Side-chain edits in a nanobody against a Pseudoalteromonas S30EA protein

The target is the sigma 54 modulation protein / S30EA ribosomal protein of Pseudoalteromonas, or possibly one domain of it.

Target sequence: MKLNLRMTGKALGSVAKAKISKMISTQLAKYVTNIRKVKVHIDDVPSKLHGTLTQCSIEVLLPGLPSISVKAKGKNLAQAISRAVSNSETVLTQKLY

Starting nanobody sequence: DVQLVESGGGLVQPGGSLRLSCAASGFTSSIDNEGWFRQAPGKEREFIGAIYVSSGRTWYAYSEKGRFTISRDNSKNTLYLQMNSLRPEDTAVYYCAAILLNRRRRNYFLYWGQGTLVTVSS

Predicted complex (target, then binder):
Amino acid sequence: MKLNLRMTGKALGSVAKAKISKMISTQLAKYVTNIRKVKVHIDDVPSKLHGTLTQCSIEVLLPGLPSISVKAKGKNLAQAISRAVSNSETVLTQKLY
Amino acid sequence: DVQLVESGGGLVQPGGSLRLSCAASGFTSSIDNEGWFRQAPGKEREFIGAIYVSSGRTWYAYSEKGRFTISRDNSKNTLYLQMNSLRPEDTAVYYCAAILLNRRRRNYFLYWGQGTLVTVSS
Repeated sequence: MKLNLRMTGKALGSVAKAKISKMISTQLAKYVTNIRKVKVHIDDVPSKLHGTLTQCSIEVLLPGLPSISVKAKGKNLAQAISRAVSNSETVLTQKLY
Repeated sequence: DVQLVESGGGLVQPGGSLRLSCAASGFTSSIDNEGWFRQAPGKEREFIGAIYVSSGRTWYAYSEKGRFTISRDNSKNTLYLQMNSLRPEDTAVYYCAAILLNRRRRNYFLYWGQGTLVTVSS
């Protein structure tokens, strides 16, 4: 499985990116053993006037099968990622491989 | 795109029944399956059950089996949740969700409704 993590508007250190990438890969691998690629895009809109809004988009590419696209918002990075992974798991389990 | 609008929530007494509806509009012909979820205050969203649109087959979370029934009127693009023997712990915001398959783009998408509040209290 290849995972591409992209951040827009905010940067994370390489150690934090690696930890997040491993967590996402590990969670998704529970459901599908042949994931070709995972694209993760995180948009952080930090503003104390609007609160902390983070959006996580996940696209899961499966060989020979339709891809999966989900997104979720959270108060912080961890919540947005957790919700997007949960949405991905929802679609994977609803397909009934 | 698809829009989902839940309705039928409200206040109900313990032991009562309630039927929720979820009306779908937009690219409804692309809906592969639809399901019900709920989120009680301070808890994570939990799966209740779902239905495949083409076959009409249903499946349920283990804990919800027997009291809740999912059905769909395909001519109205409307999903239903019949809830019987309601308990205070069933108090939650109930969400419908749809998974669309775009065969040309070979892509699944997940859409959520806005939710409808069900309160079970004396």

The site on the target comprises a loop (Gly64 to Pro66), a strand (Ser67 to Val70) and one face of a helix (Asn87, Thr90, Val91, Gln94 and Lys95). Numbering is sequential along each chain and follows no antibody scheme. All structures and binding outcomes here are computed predictions, with nothing measured experimentally. Every edit is in the nanobody, and each mutant is made from and compared with the working design, the best one so far.

1. Q: Tyr108 in CDR3 lies against the target's Pro66, Ile68, Val91 and Lys95, and its backbone pairs with those of Ser67 and Ser69. What does Y108D do? A: Predicted binding is reduced, and the nanobody cannot be placed reliably. Aspartate is short and charged, probably a poor cover for this largely nonpolar patch between strand and helix.

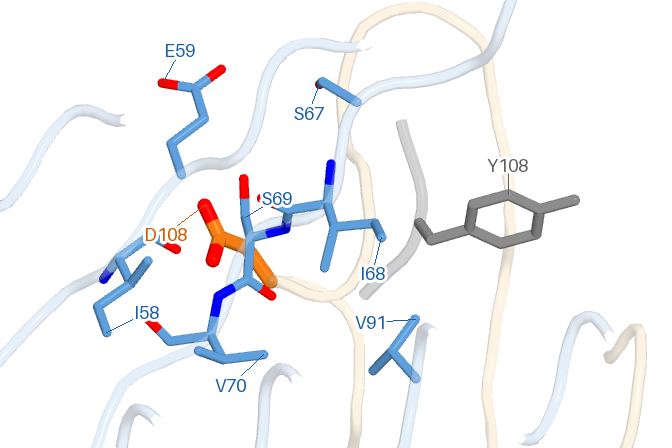
Y108D overlaid on the earlier pose, with the old side chain gray, the new one orange and target residues, including Ile68 and Val91, blue. Each close-up shows one of several predicted models, with close polar atoms joined by dashes; the text counts only contacts that most of the models share.

2. Q: Leu110, also in CDR3, rests on Asn87 and Val91 of the target helix. How does L110S fare? A: It ranks lower, with no dependable binding arrangement. Small, polar serine likely gives up the hydrophobic contact that leucine makes with Val91.

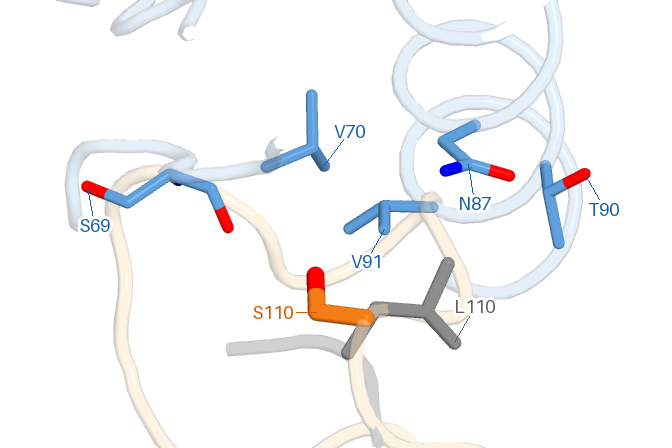
L110S overlaid on the earlier pose, near target Asn87, Thr90 and Val91.

3. Q: Asn107 in CDR3 hydrogen-bonds to the target's Ser67 and Ser69, while Leu110 meets the helix. What follows from N107Y with L110W? A: Predicted affinity is lower, and the complex is uncertain. Lost hydrogen bonds or added bulk could be responsible, and this pair cannot separate them.

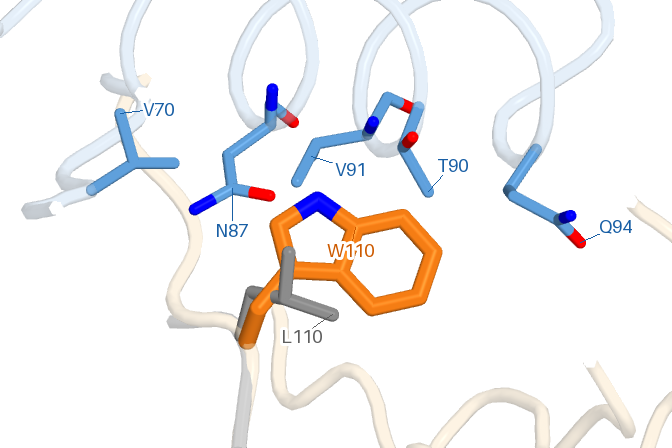
L110W from the double mutant, overlaid on the earlier pose near target Val70, Asn87 and Val91.

4. Q: What about L110W alone, replacing the leucine against target Asn87 and Val91? A: This too is expected to hurt, and no clear pose emerges. Tryptophan is hydrophobic but much larger than leucine, so fit seems to matter as well as oiliness.

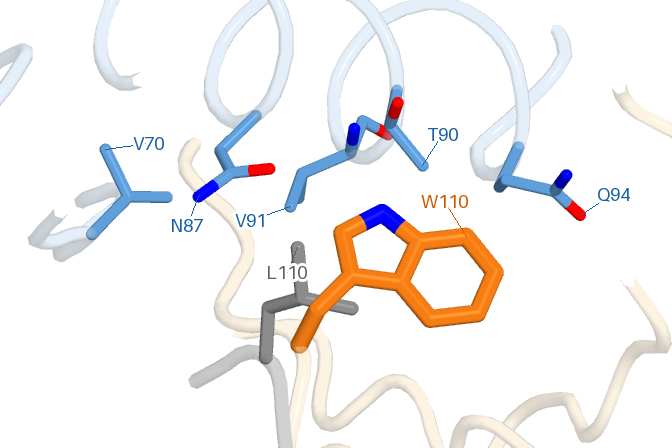
L110W overlaid on the earlier pose, near target Val70, Thr90 and Val91.

5. Q: Leu101 in CDR3 leans on Pro66 in the target loop. Where does L101D rank? A: Below the working design, with its placement unresolved. Proline's nonpolar ring offers a carboxylate nothing in exchange for shedding water, which may explain the result.

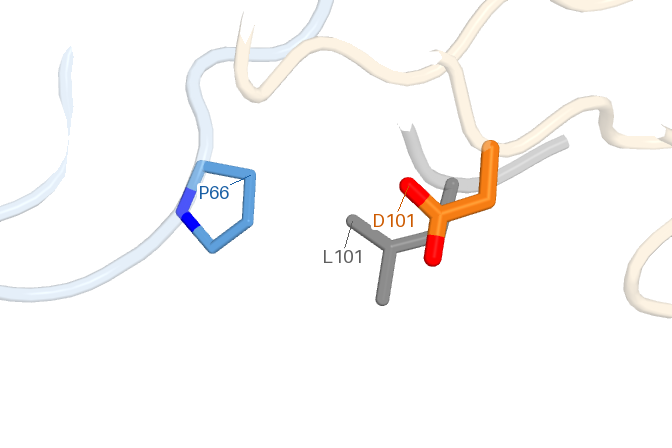
L101D beside target Pro66.

6. Q: Trp59 in CDR2 lies against the target's Gln94, and Leu101 against its Pro66. What happens with W59T and L101V? A: The pair is expected to reduce affinity and yields no trustworthy complex. Both side chains shrink and may fall short of their partners, but neither edit can be blamed individually.

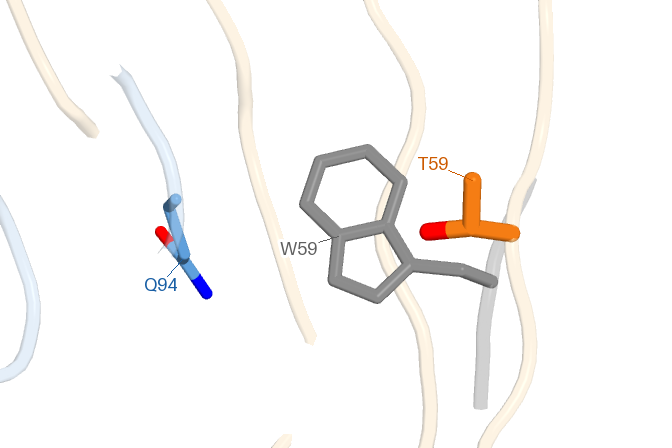
W59T beside target Gln94.

7. Q: Phe109 in CDR3 sits on Ser69 of the target strand. What is the effect of F109I? A: Predicted binding is improved, and this becomes the working design. Ile109 only grazes Ser69, while the nanobody's Ile99 gains contact with target Lys95. Removing the ring may let CDR3 settle better against the helix.

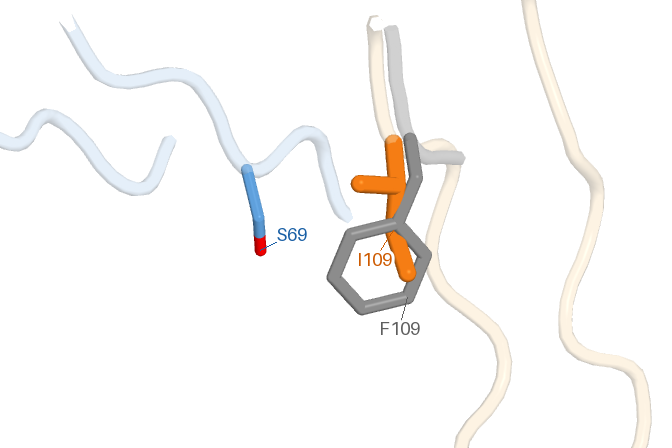
F109I beside target Ser69.

8. Q: Asn33 in CDR1 hardly reaches the target's Gln94 and Lys95, and Asn107 now touches its Ser67 and hydrogen-bonds to Ser69. What do N33T and N107T do together? A: The mutant ranks higher, and both edits are carried forward. Thr33 hydrogen-bonds to Lys95, and Thr107 lies along Ser67 and Ser69. Elsewhere, the nanobody's Arg106 loses a backbone hydrogen bond to Ser67, and its Tyr108 loses contact with target Ile68. The new bond or threonine's preference for extended strands may outweigh these losses, though neither edit is isolated.

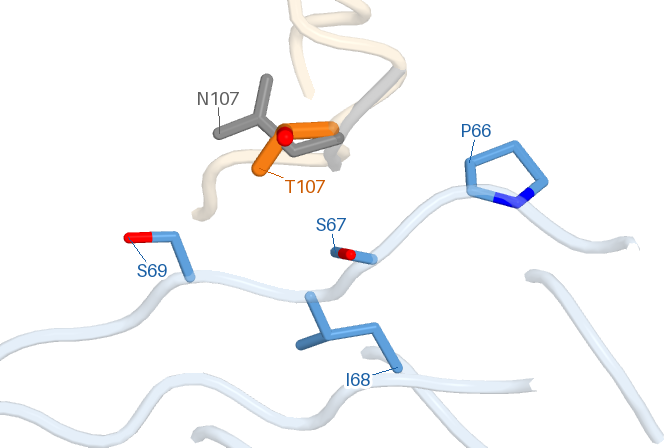
N107T beside target Pro66, Ser67, Ile68 and Ser69.

9. Q: Arg105 in CDR3 just brushes the target's Glu59. Does R105K matter? A: Predicted binding is essentially unchanged, and the edit is not kept. Lys105 has no lasting target contact, which suggests that arginine's marginal one contributes little.

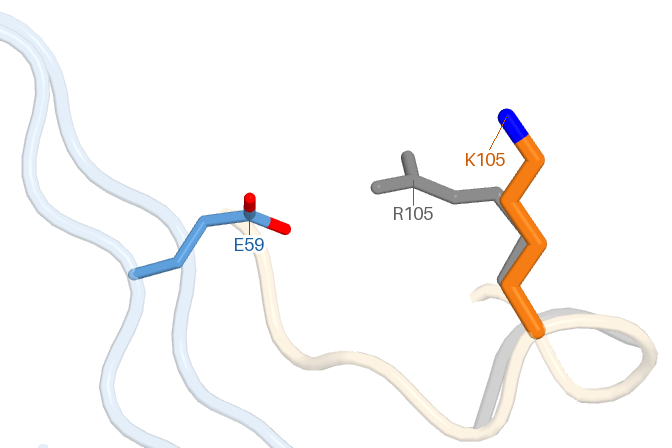
R105K near target Glu59.

10. Q: Thr107 touches the target's Ser67 and Ser69, while Tyr108 pairs with their backbone and covers Pro66 and Lys95. What comes of T107F with Y108H? A: Predicted affinity is far lower, and no convincing pose is found. Phenylalanine may crowd the strand, or the smaller, more polar histidine may cover tyrosine's patch poorly.

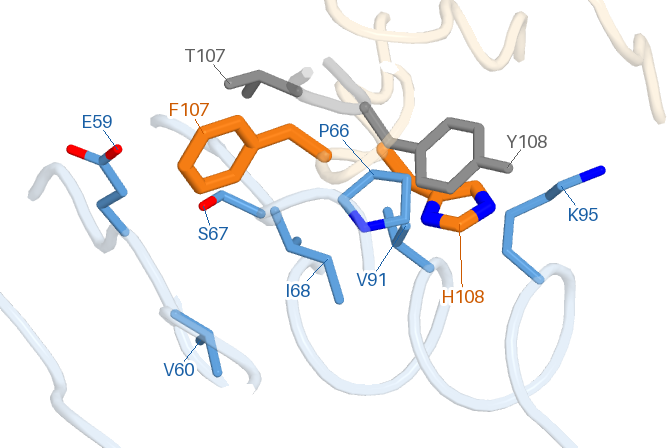
T107F and Y108H overlaid on the earlier pose, near target Pro66, Ser67 and Lys95.

11. Q: Ile99 in CDR3 contacts the target's Val91, Gln94 and Lys95, and Arg105 skims its Glu59. How does I99M with R105K compare? A: It ranks far lower, without a reliable placement. Since R105K alone is neutral, suspicion falls on methionine, whose longer, flexible chain may fit the helix less well than a compact, branched one.

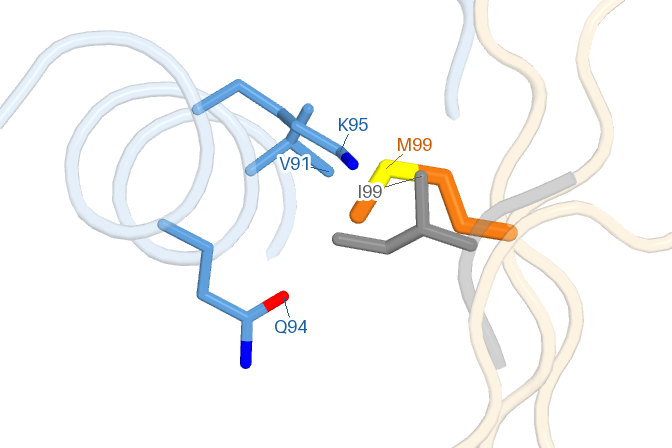
I99M beside target Val91, Gln94 and Lys95.

12. Q: Arg106 and Tyr108 pair their backbones with the target strand, and the tyrosine also meets Pro66 and Lys95. What do R106V and Y108L bring? A: Predicted binding is greatly reduced. Yet the backbone bonds persist, Val106 touches Pro66, and Leu108 contacts target Pro66, Ile68, Val91 and Lys95. The contacts do not explain this loss, and either edit could cause it.

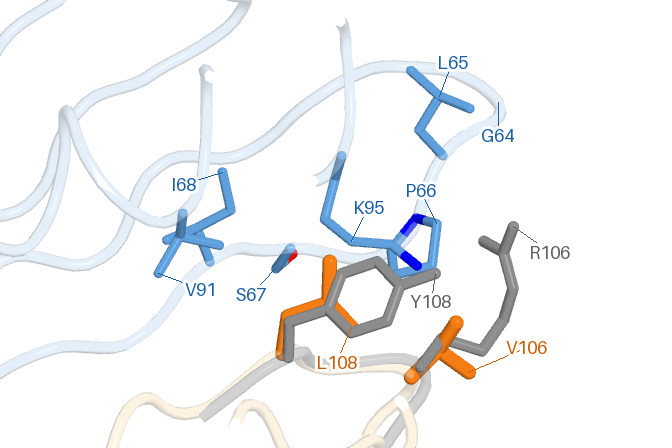
R106V and Y108L near target Pro66, Ile68, Val91 and Lys95.

13. Q: In the working design, Leu110 nestles among the target's Val70, Asn87, Thr90 and Val91 and shares a backbone hydrogen bond with Ser69. What does L110Y do? A: It is expected to hurt severely, and the pose becomes uncertain. Taken with serine and tryptophan, tyrosine points to a space suited to a medium-sized aliphatic side chain.

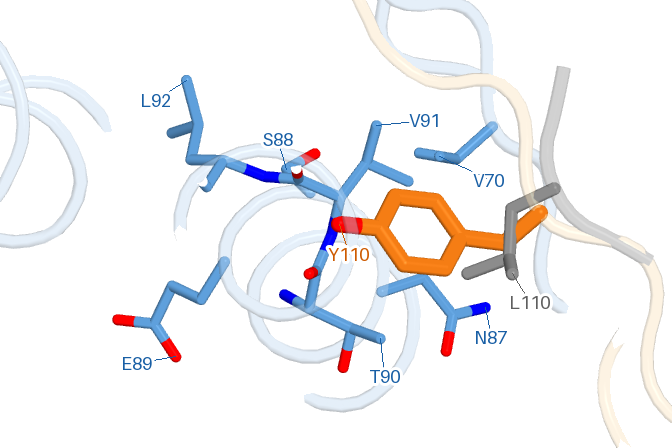
L110Y overlaid on the earlier pose, near target Val70, Asn87, Thr90 and Val91.

14. Q: Ser54 in CDR2 makes no consistent target contact, and Thr107 lies on the target's Ser67 and Ser69. What results from S54A with T107R? A: Predicted affinity is about the same, so neither edit is kept. Ala54 remains out of contact. Arg107 touches Ser69 and forms a salt bridge with target Glu59, while Tyr108 gains contact with target Ile68 and Val91. The cost of ordering and desolvating arginine may cancel these gains.

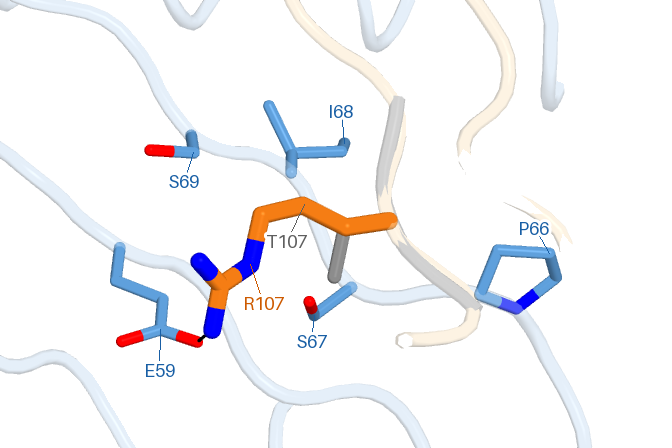
T107R near target Glu59, Ser67 and Ser69.

15. Q: Ile99 meets the target's Val91, Gln94 and Lys95, while Ile109 scarcely touches its Ser69. Where do I99V and I109S leave the design? A: About level, and the working design stays. Val99 keeps only Val91, and Ser109 still grazes Ser69. The nanobody's Arg106 and Thr107 gain hydrogen bonds to target Ser67, and Tyr108 reaches target Ile68, but Thr107 loses its packing against Ser67 and framework Phe47 loses Gln94. These shifts may offset one another.

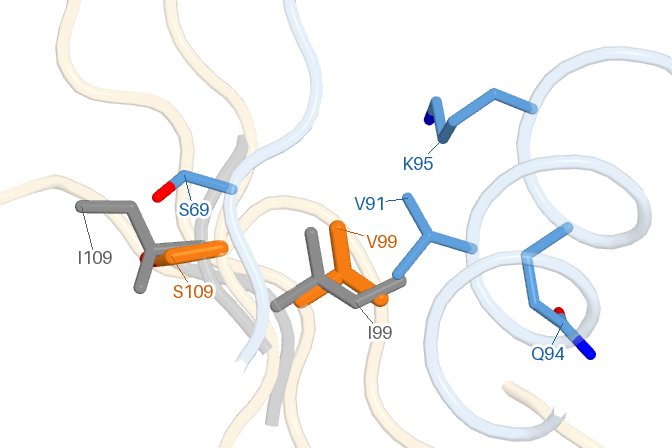
I99V and I109S near target Ser69, Val91, Gln94 and Lys95.

16. Q: Arg106 shares a backbone hydrogen bond with the target's Ser67, and Thr107 rests on Ser67 and Ser69. What about R106L with T107L? A: Predicted binding is sharply reduced, with no well-defined complex. Leucine can make the same backbone bonds, so the trouble may be an altered loop shape or greasy side chains beside a polar stretch of strand.

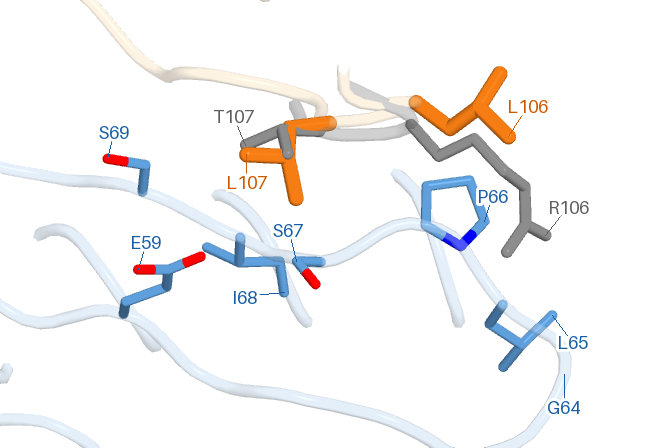
R106L and T107L overlaid on the earlier pose, near target Pro66, Ser67 and Ser69.

17. Q: Ala50 in CDR2 lightly touches the target's Gln94, and Leu110 sits between its Val70 and the helix. How do A50L and L110H fare? A: The mutant ranks far lower and cannot be positioned with confidence. Histidine's polar ring plausibly misfits like the other replacements for Leu110, although added bulk at position 50 may contribute.

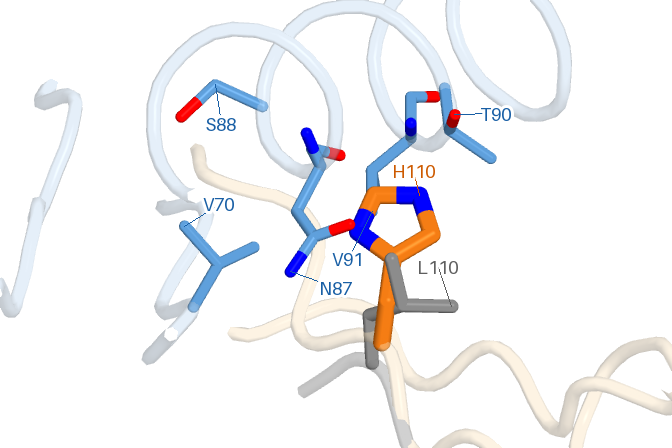
L110H overlaid on the earlier pose, near target Val70, Asn87 and Val91.

18. Q: In CDR2, Arg57 has no stable target contact, and Trp59 now only brushes target Gln94. What happens with R57S and W59H? A: The pair is expected to enhance affinity, and both edits are kept. Ser57 stays out of contact, while His59 hydrogen-bonds to Gln94. A polar ring may suit that amide better than tryptophan does, but an effect of removing arginine's charge cannot be excluded.

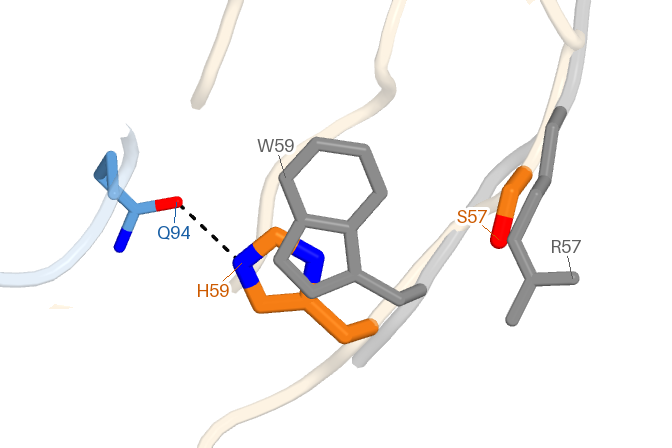
R57S and W59H with target Gln94.

The best design overall is mutant 18, which carries N33T, R57S, W59H, N107T and F109I. It ranks far above the start, and its interface is predicted with confidence.

Final sequence: DVQLVESGGGLVQPGGSLRLSCAASGFTSSIDTEGWFRQAPGKEREFIGAIYVSSGSTHYAYSEKGRFTISRDNSKNTLYLQMNSLRPEDTAVYYCAAILLNRRRRTYILYWGQGTLVTVSS

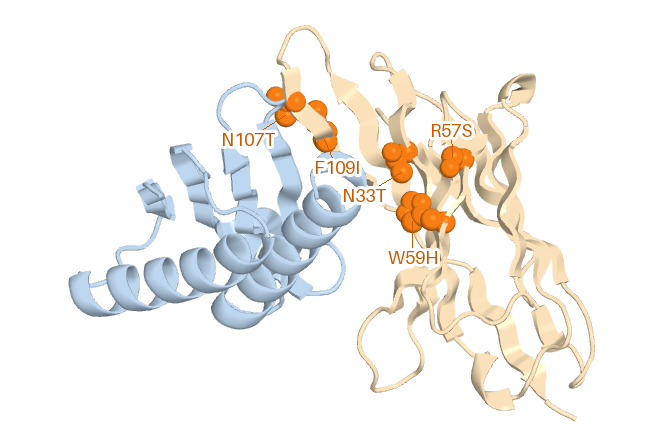
The whole final complex, with the target pale blue, the nanobody pale orange and side chains that differ from the start as orange spheres.

What, then, does this target want from a binder? The predictions favor a CDR3 that pairs its backbone with the target strand through positions 106 and 108 and covers the neighboring nonpolar surface. The clearest preference is for Leu110, against target Val70, Asn87, Thr90 and Val91. Tyr108 and Leu101 cover target Pro66, and a compact, branched residue at 99 suits the helix. Position 107 accepts threonine or arginine in the combinations tried, and 109 needs no aromatic ring.

Around this core, the favored design offers polar partners to the target helix. The nanobody's Asp32 forms a salt bridge with Lys95, and its Thr33, His59 and Trp112 hydrogen-bond to Lys95, Gln94 and Asn87, respectively. Its Tyr52 bonds to the backbone of Gln94, while framework Phe37 and Phe47 rest on Thr90 and Gln94. None of these positions is tested by a single edit.

The predictions argue against aspartate at nanobody positions 101 and 108, serine or rings at 110, and probably methionine at 99. Large hydrophobic residues at 107 and replacements for Arg106 are also suspect, though seen only in pairs. Extra contacts, even a salt bridge, do not by themselves mean higher predicted affinity.